# Varying an antibody against a macro domain protein

The target is a macro domain-containing protein from Actinomycetes, and the sequence here may cover just one domain of it. The antibody's site spans a helix, neighbouring strands and a loop rich in aspartate and proline.

Target sequence: MVVIEVVRGDITEENVDAVVTAANESLLGGGGVDGAVHRAAGPRLAEAGAAIGPCLPGDAMATPAFDLDPPIRHVIHTVGPVWEGGDQGEAEVLASCYRRSVQVAEELGARSMAFPAIATGVYGYPAD

Starting antibody Fv: VH: EVQLVESGGGLVQPGGSLRLSCAASGFTSSGDRMHWVRQAPGKGLEWVASIRVRRQLGSYADSVKGRFTISADTSKNTAYLQMNSLRAEDTAVYYCARLDDEGRTYWGQGTLVTVSS VL: DIQMTQSPSSLSASVGDRVTITCRASQSIGSELAWYQQKPGKAPKLLIYSTTKLQSGVPSRFSGSRSGTDFTLTISSLQPEDFATYYCQQIYSREWTFGQGTKVEIK

Predicted starting complex, target first:
């Protein structure tokens, strides 16, 4: 049984096991949500990302949550599409981001997770 | 010079209580995680408890949950382990350890706790 | 819980031998793994952190590597001071777990 809630708030303050960030392929941090996650988790997050990256668009990888822990145990880094008109497979890449992020969370035993609006910040996707 | 010094170990009867201390000095990094790890005679290492010192939030191994309490006094740069309802299987050398912001661990020399009739 | 399965439990070797100790994590831990050396009556001594990074003062004959969830400690040329028990440890979780240890003995 899955419960989905839509909330307004700072993803770094959610009481969940895993948070998903809209990462770039290097996993070293960026702007927007990813920048906020890196600032809250501390500098070890980028070091951990460098050790496991790069991460291809549509894929997801996990690191510890560092200074977000507790309660957050994992940061799940997923790389969304760069929007180029919507006919370059962007929707398929975005769907893969969600699917892979859930798979990674399940493999880690996470019982809850929070998503930002992936690909609406630095990586543009039409906000719906 | 980075240093962790445990104290408070000793001989105690089953059902008794003991309080361990871990005094830290010489740390220049901002790491705020302290851990207790124990090693029974002739056995491997077993994590016992940890604390986020700045948030005073403790976590415990299942084997000690409800019996042990970890705490910290930031003004003294000291972490504590209150051990209640002690059992023979709690006999071990107890180490304190600190995790820094780079993933390094620092360890004290340990203090022996013996739980025996 | 993340289980760390270490092998072998003991080994005998001669000075100058290449020694390899392995550790497998029960789930992905990225590179959040440390290796320790412990001699009788002493605290564990950190050798390697973050899978491959050598702690200050540790000889370069020690090295670490990872393949997926399999981690390896290698001593390229065993020295007399290296006879000890070795442990792996994950620090991915706030609940630390250790391998059961590997005793390295003189042949």

Every structure and binding outcome here is a prediction from modelling the two proteins together, not a measurement.

H: and L: mark the antibody's heavy and light chains, and unprefixed residues belong to the target. Numbering is sequential along each chain. Each variant is compared with the parent sequence, the best design up to that point.

## L:p.Tyr92Leu

In CDR-L3, L:Tyr92 rests against Thr63, Pro64 and His74, hydrogen bonding to His74 and the Thr63 backbone. What happens with leucine here?

Prediction: Binding is far weaker, and the parent sequence stays. The antibody cannot be placed reliably. Leucine's side chain cannot make those hydrogen bonds, which this version of the interface may need.

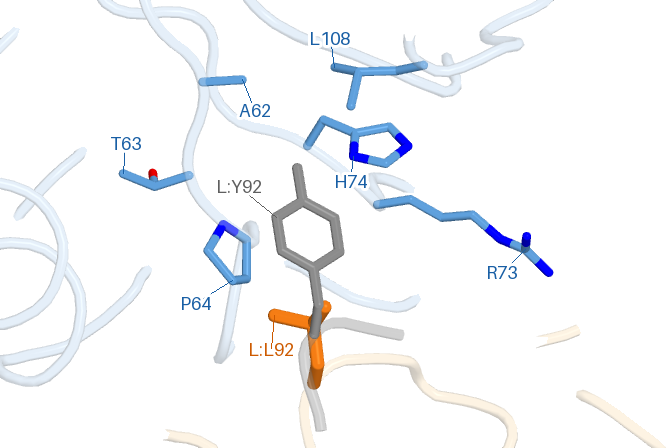
L:p.Tyr92Leu near Thr63, Pro64 and His74, with the old side chain gray, the new one orange and target residues blue. These views use one predicted model apiece and draw its polar contacts as dashes; the discussion ignores those that don't recur across predictions.

## H:p.Leu57Phe

H:Leu57 in CDR-H2 lies against Pro70. How does phenylalanine compare?

Prediction: Binding is stronger, and the replacement is carried forward. H:Phe57 meets the same proline, and its flat aromatic face probably fits the proline ring better than a branched side chain does.

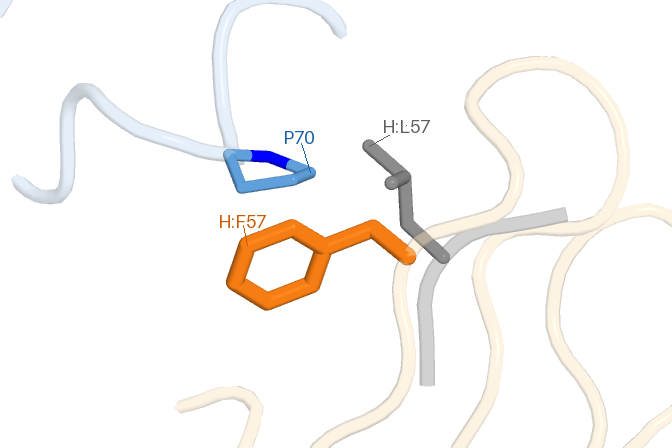
H:p.Leu57Phe beside Pro70.

## L:p.Tyr92Leu with H:Phe57 present

L:Tyr92 keeps its contacts with Thr63, Pro64 and His74 in the new parent sequence. What does leucine do now?

Prediction: Again binding is much weaker, with no dependable placement, so tyrosine stays. The heavy chain's new ring apparently cannot offset the loss.

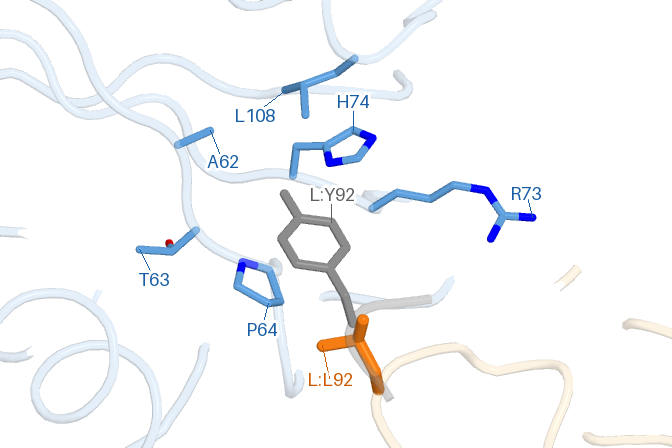
L:p.Tyr92Leu with Thr63, Pro64 and His74.

## H:p.Asp101Ser

H:Asp101 in CDR-H3 only grazes Arg44. What does a small, neutral serine do?

Prediction: Binding strengthens, making this the parent sequence. H:Ser101 touches Pro43 and hydrogen bonds to Asp67, while its backbone bonds to Arg44. Removing a negative charge near Asp67 plausibly turns repulsion into attraction.

Neighbours adjust too. H:Arg33 gains contact with Asp67, H:Arg52 shifts its hydrogen bond from the backbone of Asp69 to that of Leu68, and H:Arg55 releases the backbone of Asp67 and Pro70.

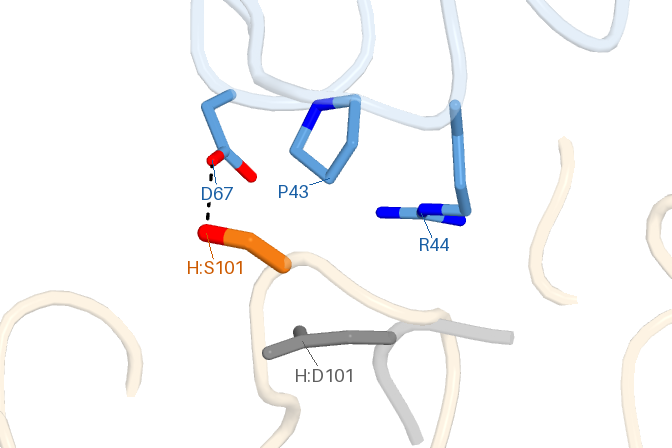
H:p.Asp101Ser among Pro43, Arg44 and Asp67.

## H:p.Asp100Ile

Next door, H:Asp100 also brushes Arg44. How does hydrophobic isoleucine fare?

Prediction: Binding is far weaker, and aspartate stays. No reliable complex emerges, and so faint an original contact does not explain the loss. The aspartate might help shape CDR-H3.

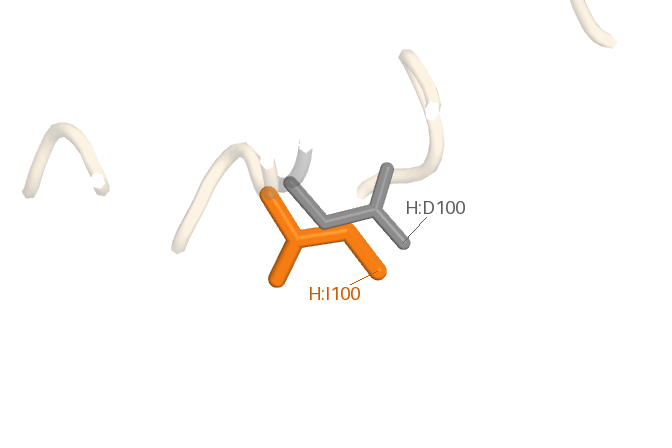
H:p.Asp100Ile laid onto the parent's pose, with no target residue close enough to draw.

## L:p.Arg94Gln

L:Arg94 in CDR-L3 forms a salt bridge with Asp69, hydrogen bonds to the Pro71 backbone, and touches Pro70 and the similarly charged Arg73. What follows from neutral glutamine?

Prediction: The variant binds much more weakly and is dropped, its position on the target uncertain. The salt bridge probably outweighs any repulsion from Arg73.

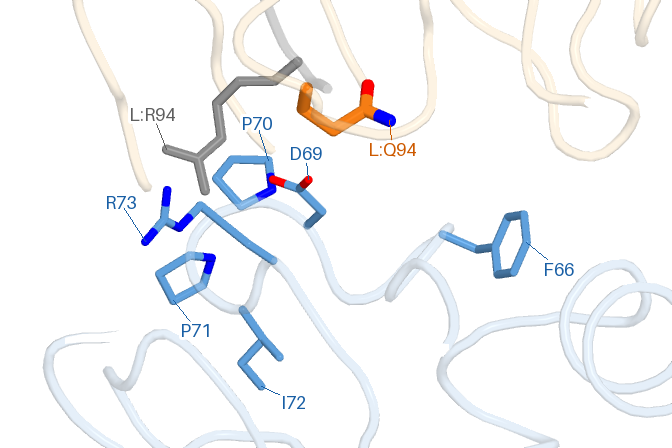
L:p.Arg94Gln near Asp69, Pro70, Pro71 and Arg73.

## H:p.Gly103Ser/L:p.Glu95Trp

H:Gly103 in CDR-H3 just reaches Arg44, while L:Glu95 in CDR-L3 forms a salt bridge with Arg73. What if they become serine and tryptophan?

Prediction: Binding weakens sharply, and neither replacement is kept. The model finds no trustworthy arrangement. The lost charge pair, tryptophan's bulk or reduced loop flexibility could each be responsible.

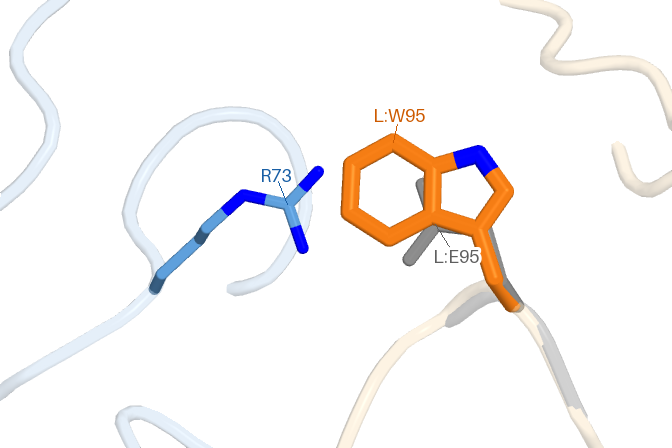
L:p.Glu95Trp beside Arg73, laid onto the parent's pose.

## H:p.Arg33Gln

H:Arg33 in CDR-H1 lies against Asp67, forms a salt bridge with it, and hydrogen bonds to the backbone of Asp67 and Asp69. How does glutamine perform here?

Prediction: Binding is far weaker, so the parent sequence stands. The variant has no convincing bound position. Glutamine can still donate hydrogen bonds, suggesting that this acidic loop needs positive charge or longer reach.

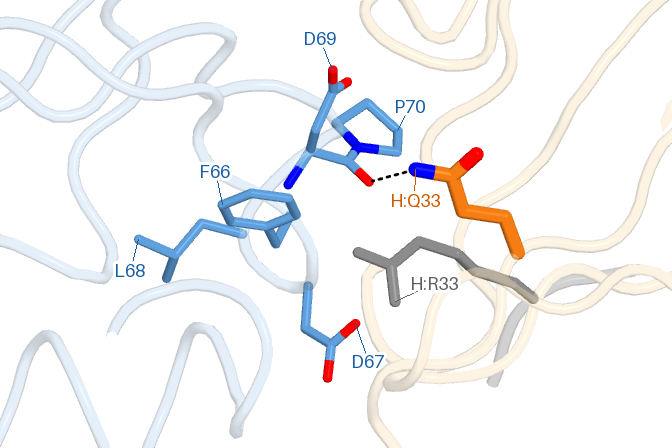
H:p.Arg33Gln facing the loop from Phe66 to Pro70.

## H:p.Arg33Lys/L:p.Gly30Trp

H:Arg33 holds Asp67 and Asp69, whereas L:Gly30 in CDR-L1 has no lasting target contact. What do lysine and tryptophan do together?

Prediction: The pair gives stronger binding, and both join the parent sequence. H:Lys33 keeps the positive charge, touches Asp67 and bonds to the backbone of Phe66 and Asp69. L:Trp30 covers Ala48, Ile52, Ala62, Thr63 and Pro64. Elsewhere, L:Glu32 settles against Arg44, and L:Arg94 loses packing against Asp69 and Arg73.

Covering the largely nonpolar patch under the tryptophan is a plausible source of the gain, but neither replacement is tested alone.

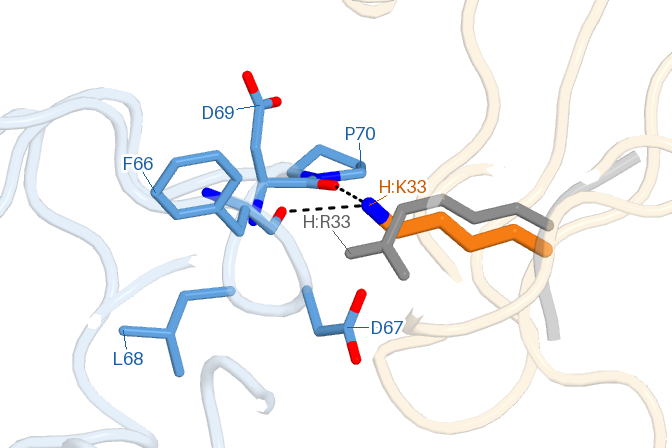
H:p.Arg33Lys near Phe66, Asp67 and Asp69.

## H:p.Phe57Tyr

H:Phe57 now sits against both Pro70 and Pro71. What does adding a hydroxyl do?

Prediction: Binding is about the same, and phenylalanine stays. Tyrosine touches both prolines too, suggesting that the ring is what counts.

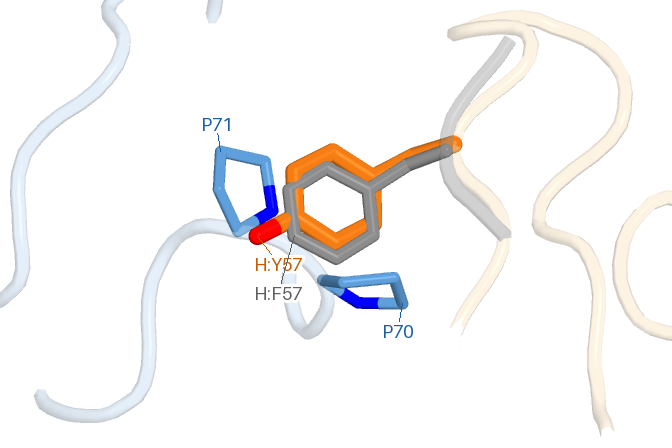
H:p.Phe57Tyr beside Pro70 and Pro71.

## H:p.Arg52Asp

H:Arg52 in CDR-H2 hydrogen bonds to the backbone of Asp67, Leu68 and Pro70, and leans on the latter two. What happens when its charge is reversed?

Prediction: Binding is much weaker, and arginine stays. H:Asp52 retains only the Pro70 contact, and the bonds from H:Lys33 and H:Arg55 to the target backbone shift or break. A short carboxylate cannot donate hydrogen bonds to backbone carbonyls, and the acidic loop probably repels it.

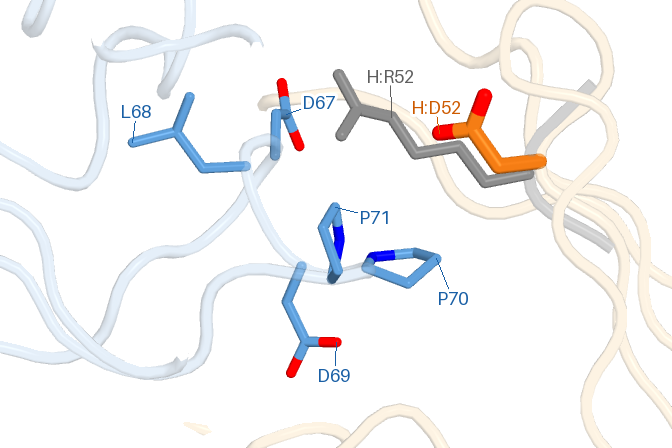
H:p.Arg52Asp alongside the loop from Asp67 to Pro71.

## H:p.Phe57Tyr/H:p.Glu102Tyr

H:Phe57 contacts Pro70 and Pro71, while H:Glu102 in CDR-H3 skims Pro43 and Arg44. What if both become tyrosine?

Prediction: Binding is essentially unchanged, and neither is adopted. H:Tyr57 keeps the proline contacts, and H:Tyr102 rests on Pro43, apparently to little benefit.

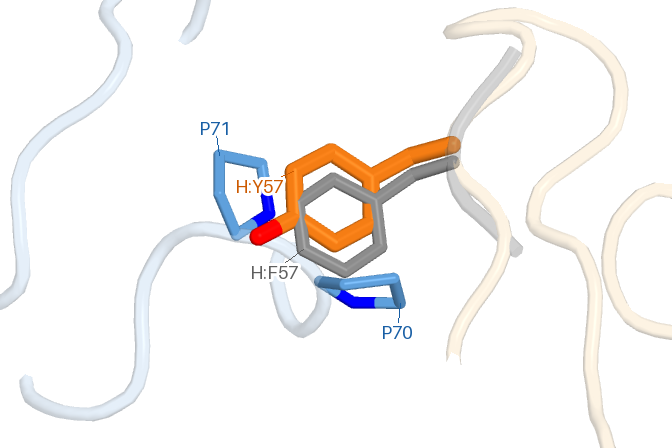
H:p.Phe57Tyr with Pro70 and Pro71.

## H:p.Glu102Tyr

H:Glu102 has only glancing contact with Pro43 and Arg44. How does tyrosine fare by itself?

Prediction: The variant binds about as well as the parent sequence, which stays. The ring again meets Pro43, perhaps gaining only as much as is lost with glutamate's charge near Arg44.

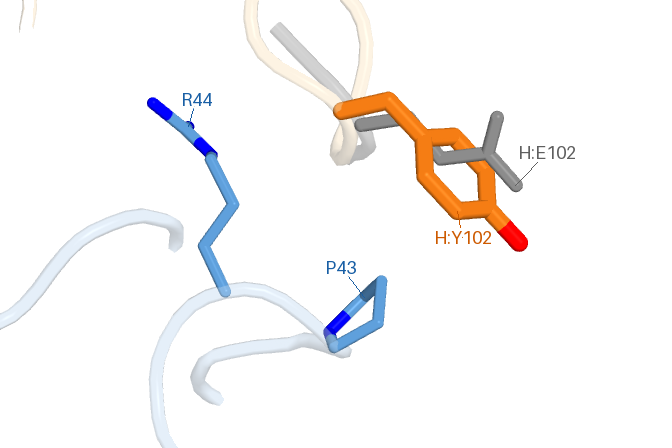
H:p.Glu102Tyr near Pro43 and Arg44.

## H:p.Phe57Tyr/H:p.Gly58Ile

H:Phe57 lies on the proline pair, but its CDR-H2 neighbour H:Gly58 makes no consistent target contact. What comes of tyrosine and isoleucine here?

Prediction: Binding stays level, and the pair is set aside. H:Tyr57 holds both prolines, and H:Ile58 finds no steady partner. L:Glu95 loses its Arg73 salt bridge and H:Arg55 its Pro71 contact, possibly offset by added packing from L:Arg94. That bridge therefore seems dispensable here.

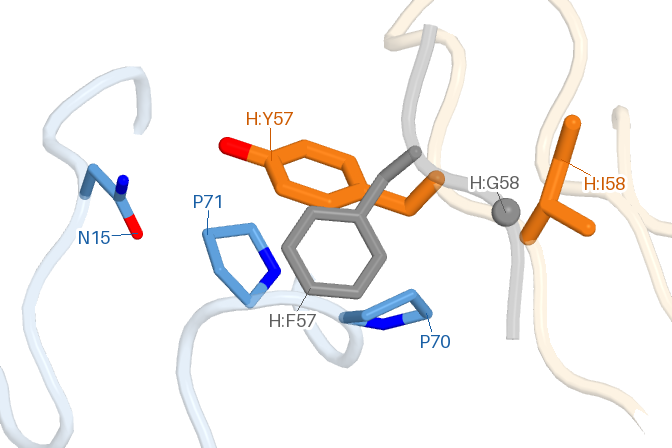
H:p.Phe57Tyr/H:p.Gly58Ile with Asn15, Pro70 and Pro71.

## L:p.Trp30Phe

L:Trp30 spans Ala48, Ile52, Ala62, Thr63 and Pro64. How does a smaller ring compare?

Prediction: Binding is comparable, and tryptophan stays. Phenylalanine reaches all of these except Ala62, so a single ring appears to cover enough of the patch.

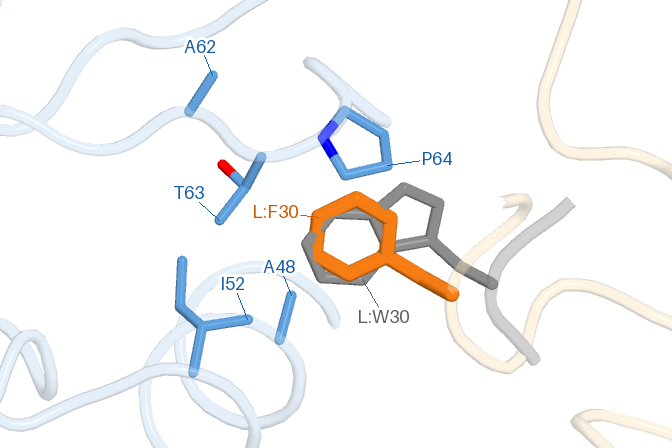
L:p.Trp30Phe against Ala48, Ile52, Ala62, Thr63 and Pro64.

## H:p.Arg55Tyr

H:Arg55 in CDR-H2 touches Pro71 and Glu13, holding the latter through a salt bridge and a hydrogen bond to its backbone. What does tyrosine change?

Prediction: Binding is weaker, so arginine remains. Tyrosine still touches Glu13 and hydrogen bonds to it, but a neutral hydroxyl probably cannot match the charge pair.

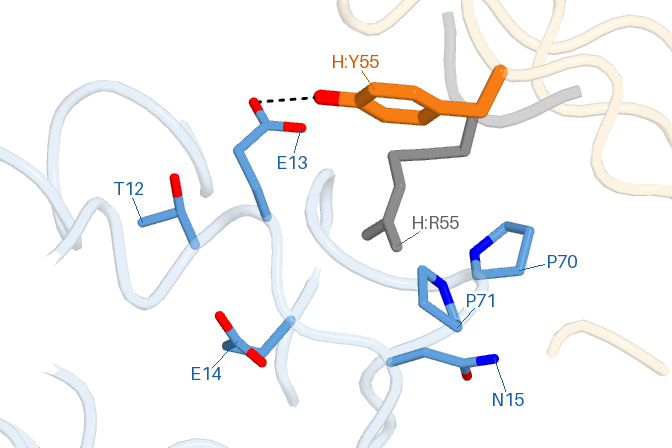
H:p.Arg55Tyr near Glu13, Pro70 and Pro71.

## H:p.Phe57Tyr/L:p.Tyr92Leu

H:Phe57 meets Pro70 and Pro71, and L:Tyr92 now contacts only Pro64. What happens with tyrosine at the first position and leucine at the second?

Prediction: Binding holds about steady, and the parent sequence stays. Both new side chains keep the old contacts.

The same leucine is very costly in the earlier parents, where L:Tyr92 hydrogen bonds to the target. Here those bonds are already absent, and L:Trp30 may secure the region instead, though no variant isolates that effect.

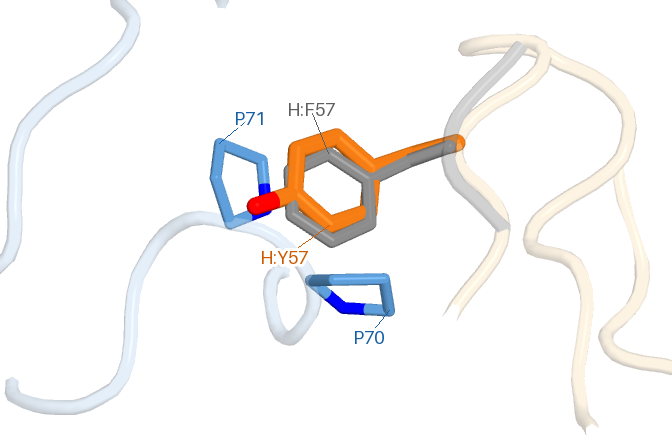
H:p.Phe57Tyr next to Pro70 and Pro71.

## The resulting design

The best design carries H:p.Arg33Lys/H:p.Leu57Phe/H:p.Asp101Ser/L:p.Gly30Trp. Its predicted binding is far stronger than the starting antibody's, and its interface is modelled with confidence.

Final sequence: VH: EVQLVESGGGLVQPGGSLRLSCAASGFTSSGDKMHWVRQAPGKGLEWVASIRVRRQFGSYADSVKGRFTISADTSKNTAYLQMNSLRAEDTAVYYCARLDSEGRTYWGQGTLVTVSS VL: DIQMTQSPSSLSASVGDRVTITCRASQSIWSELAWYQQKPGKAPKLLIYSTTKLQSGVPSRFSGSRSGTDFTLTISSLQPEDFATYYCQQIYSREWTFGQGTKVEIK

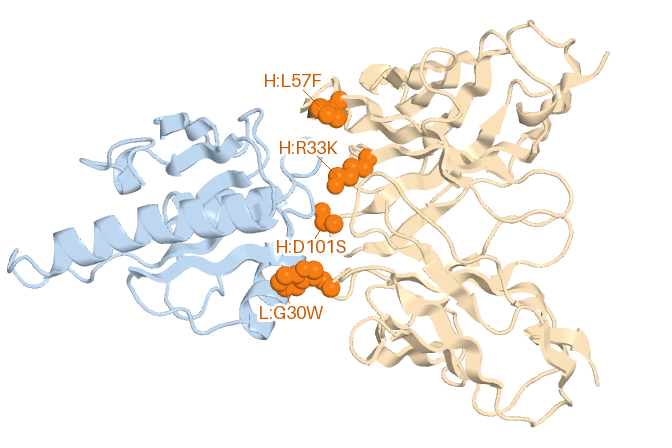
The final complex, with the target pale blue, the antibody pale orange and the changed side chains as orange spheres.

## What this target wants

The predictions favor positive hydrogen bond donors around the acidic loop from Asp67 to Pro71: lysine or arginine at H:33, and arginine at H:52 and L:94. Arginine at H:55 suits nearby Glu13, and a small, neutral serine at H:101 suits Asp67. Further salt bridges join L:Glu32 to Arg44, L:Lys53 to Glu47 and L:Glu95 to Arg73, though none is tested alone.

On nonpolar surfaces they favor aromatic rings: phenylalanine or tyrosine at H:57 against the prolines, and probably tryptophan or phenylalanine at L:30 over Ala48, Ile52 and Pro64.

They argue against neutralizing or reversing the positive charges facing the acidic loop and Glu13, against isoleucine at H:100, and against combining serine at H:103 with tryptophan at L:95. Extra bulk at H:58 or H:102 brings no predicted gain. L:Tyr92 appears worth keeping wherever it hydrogen bonds to the target, so check a residue's current contacts before replacing it.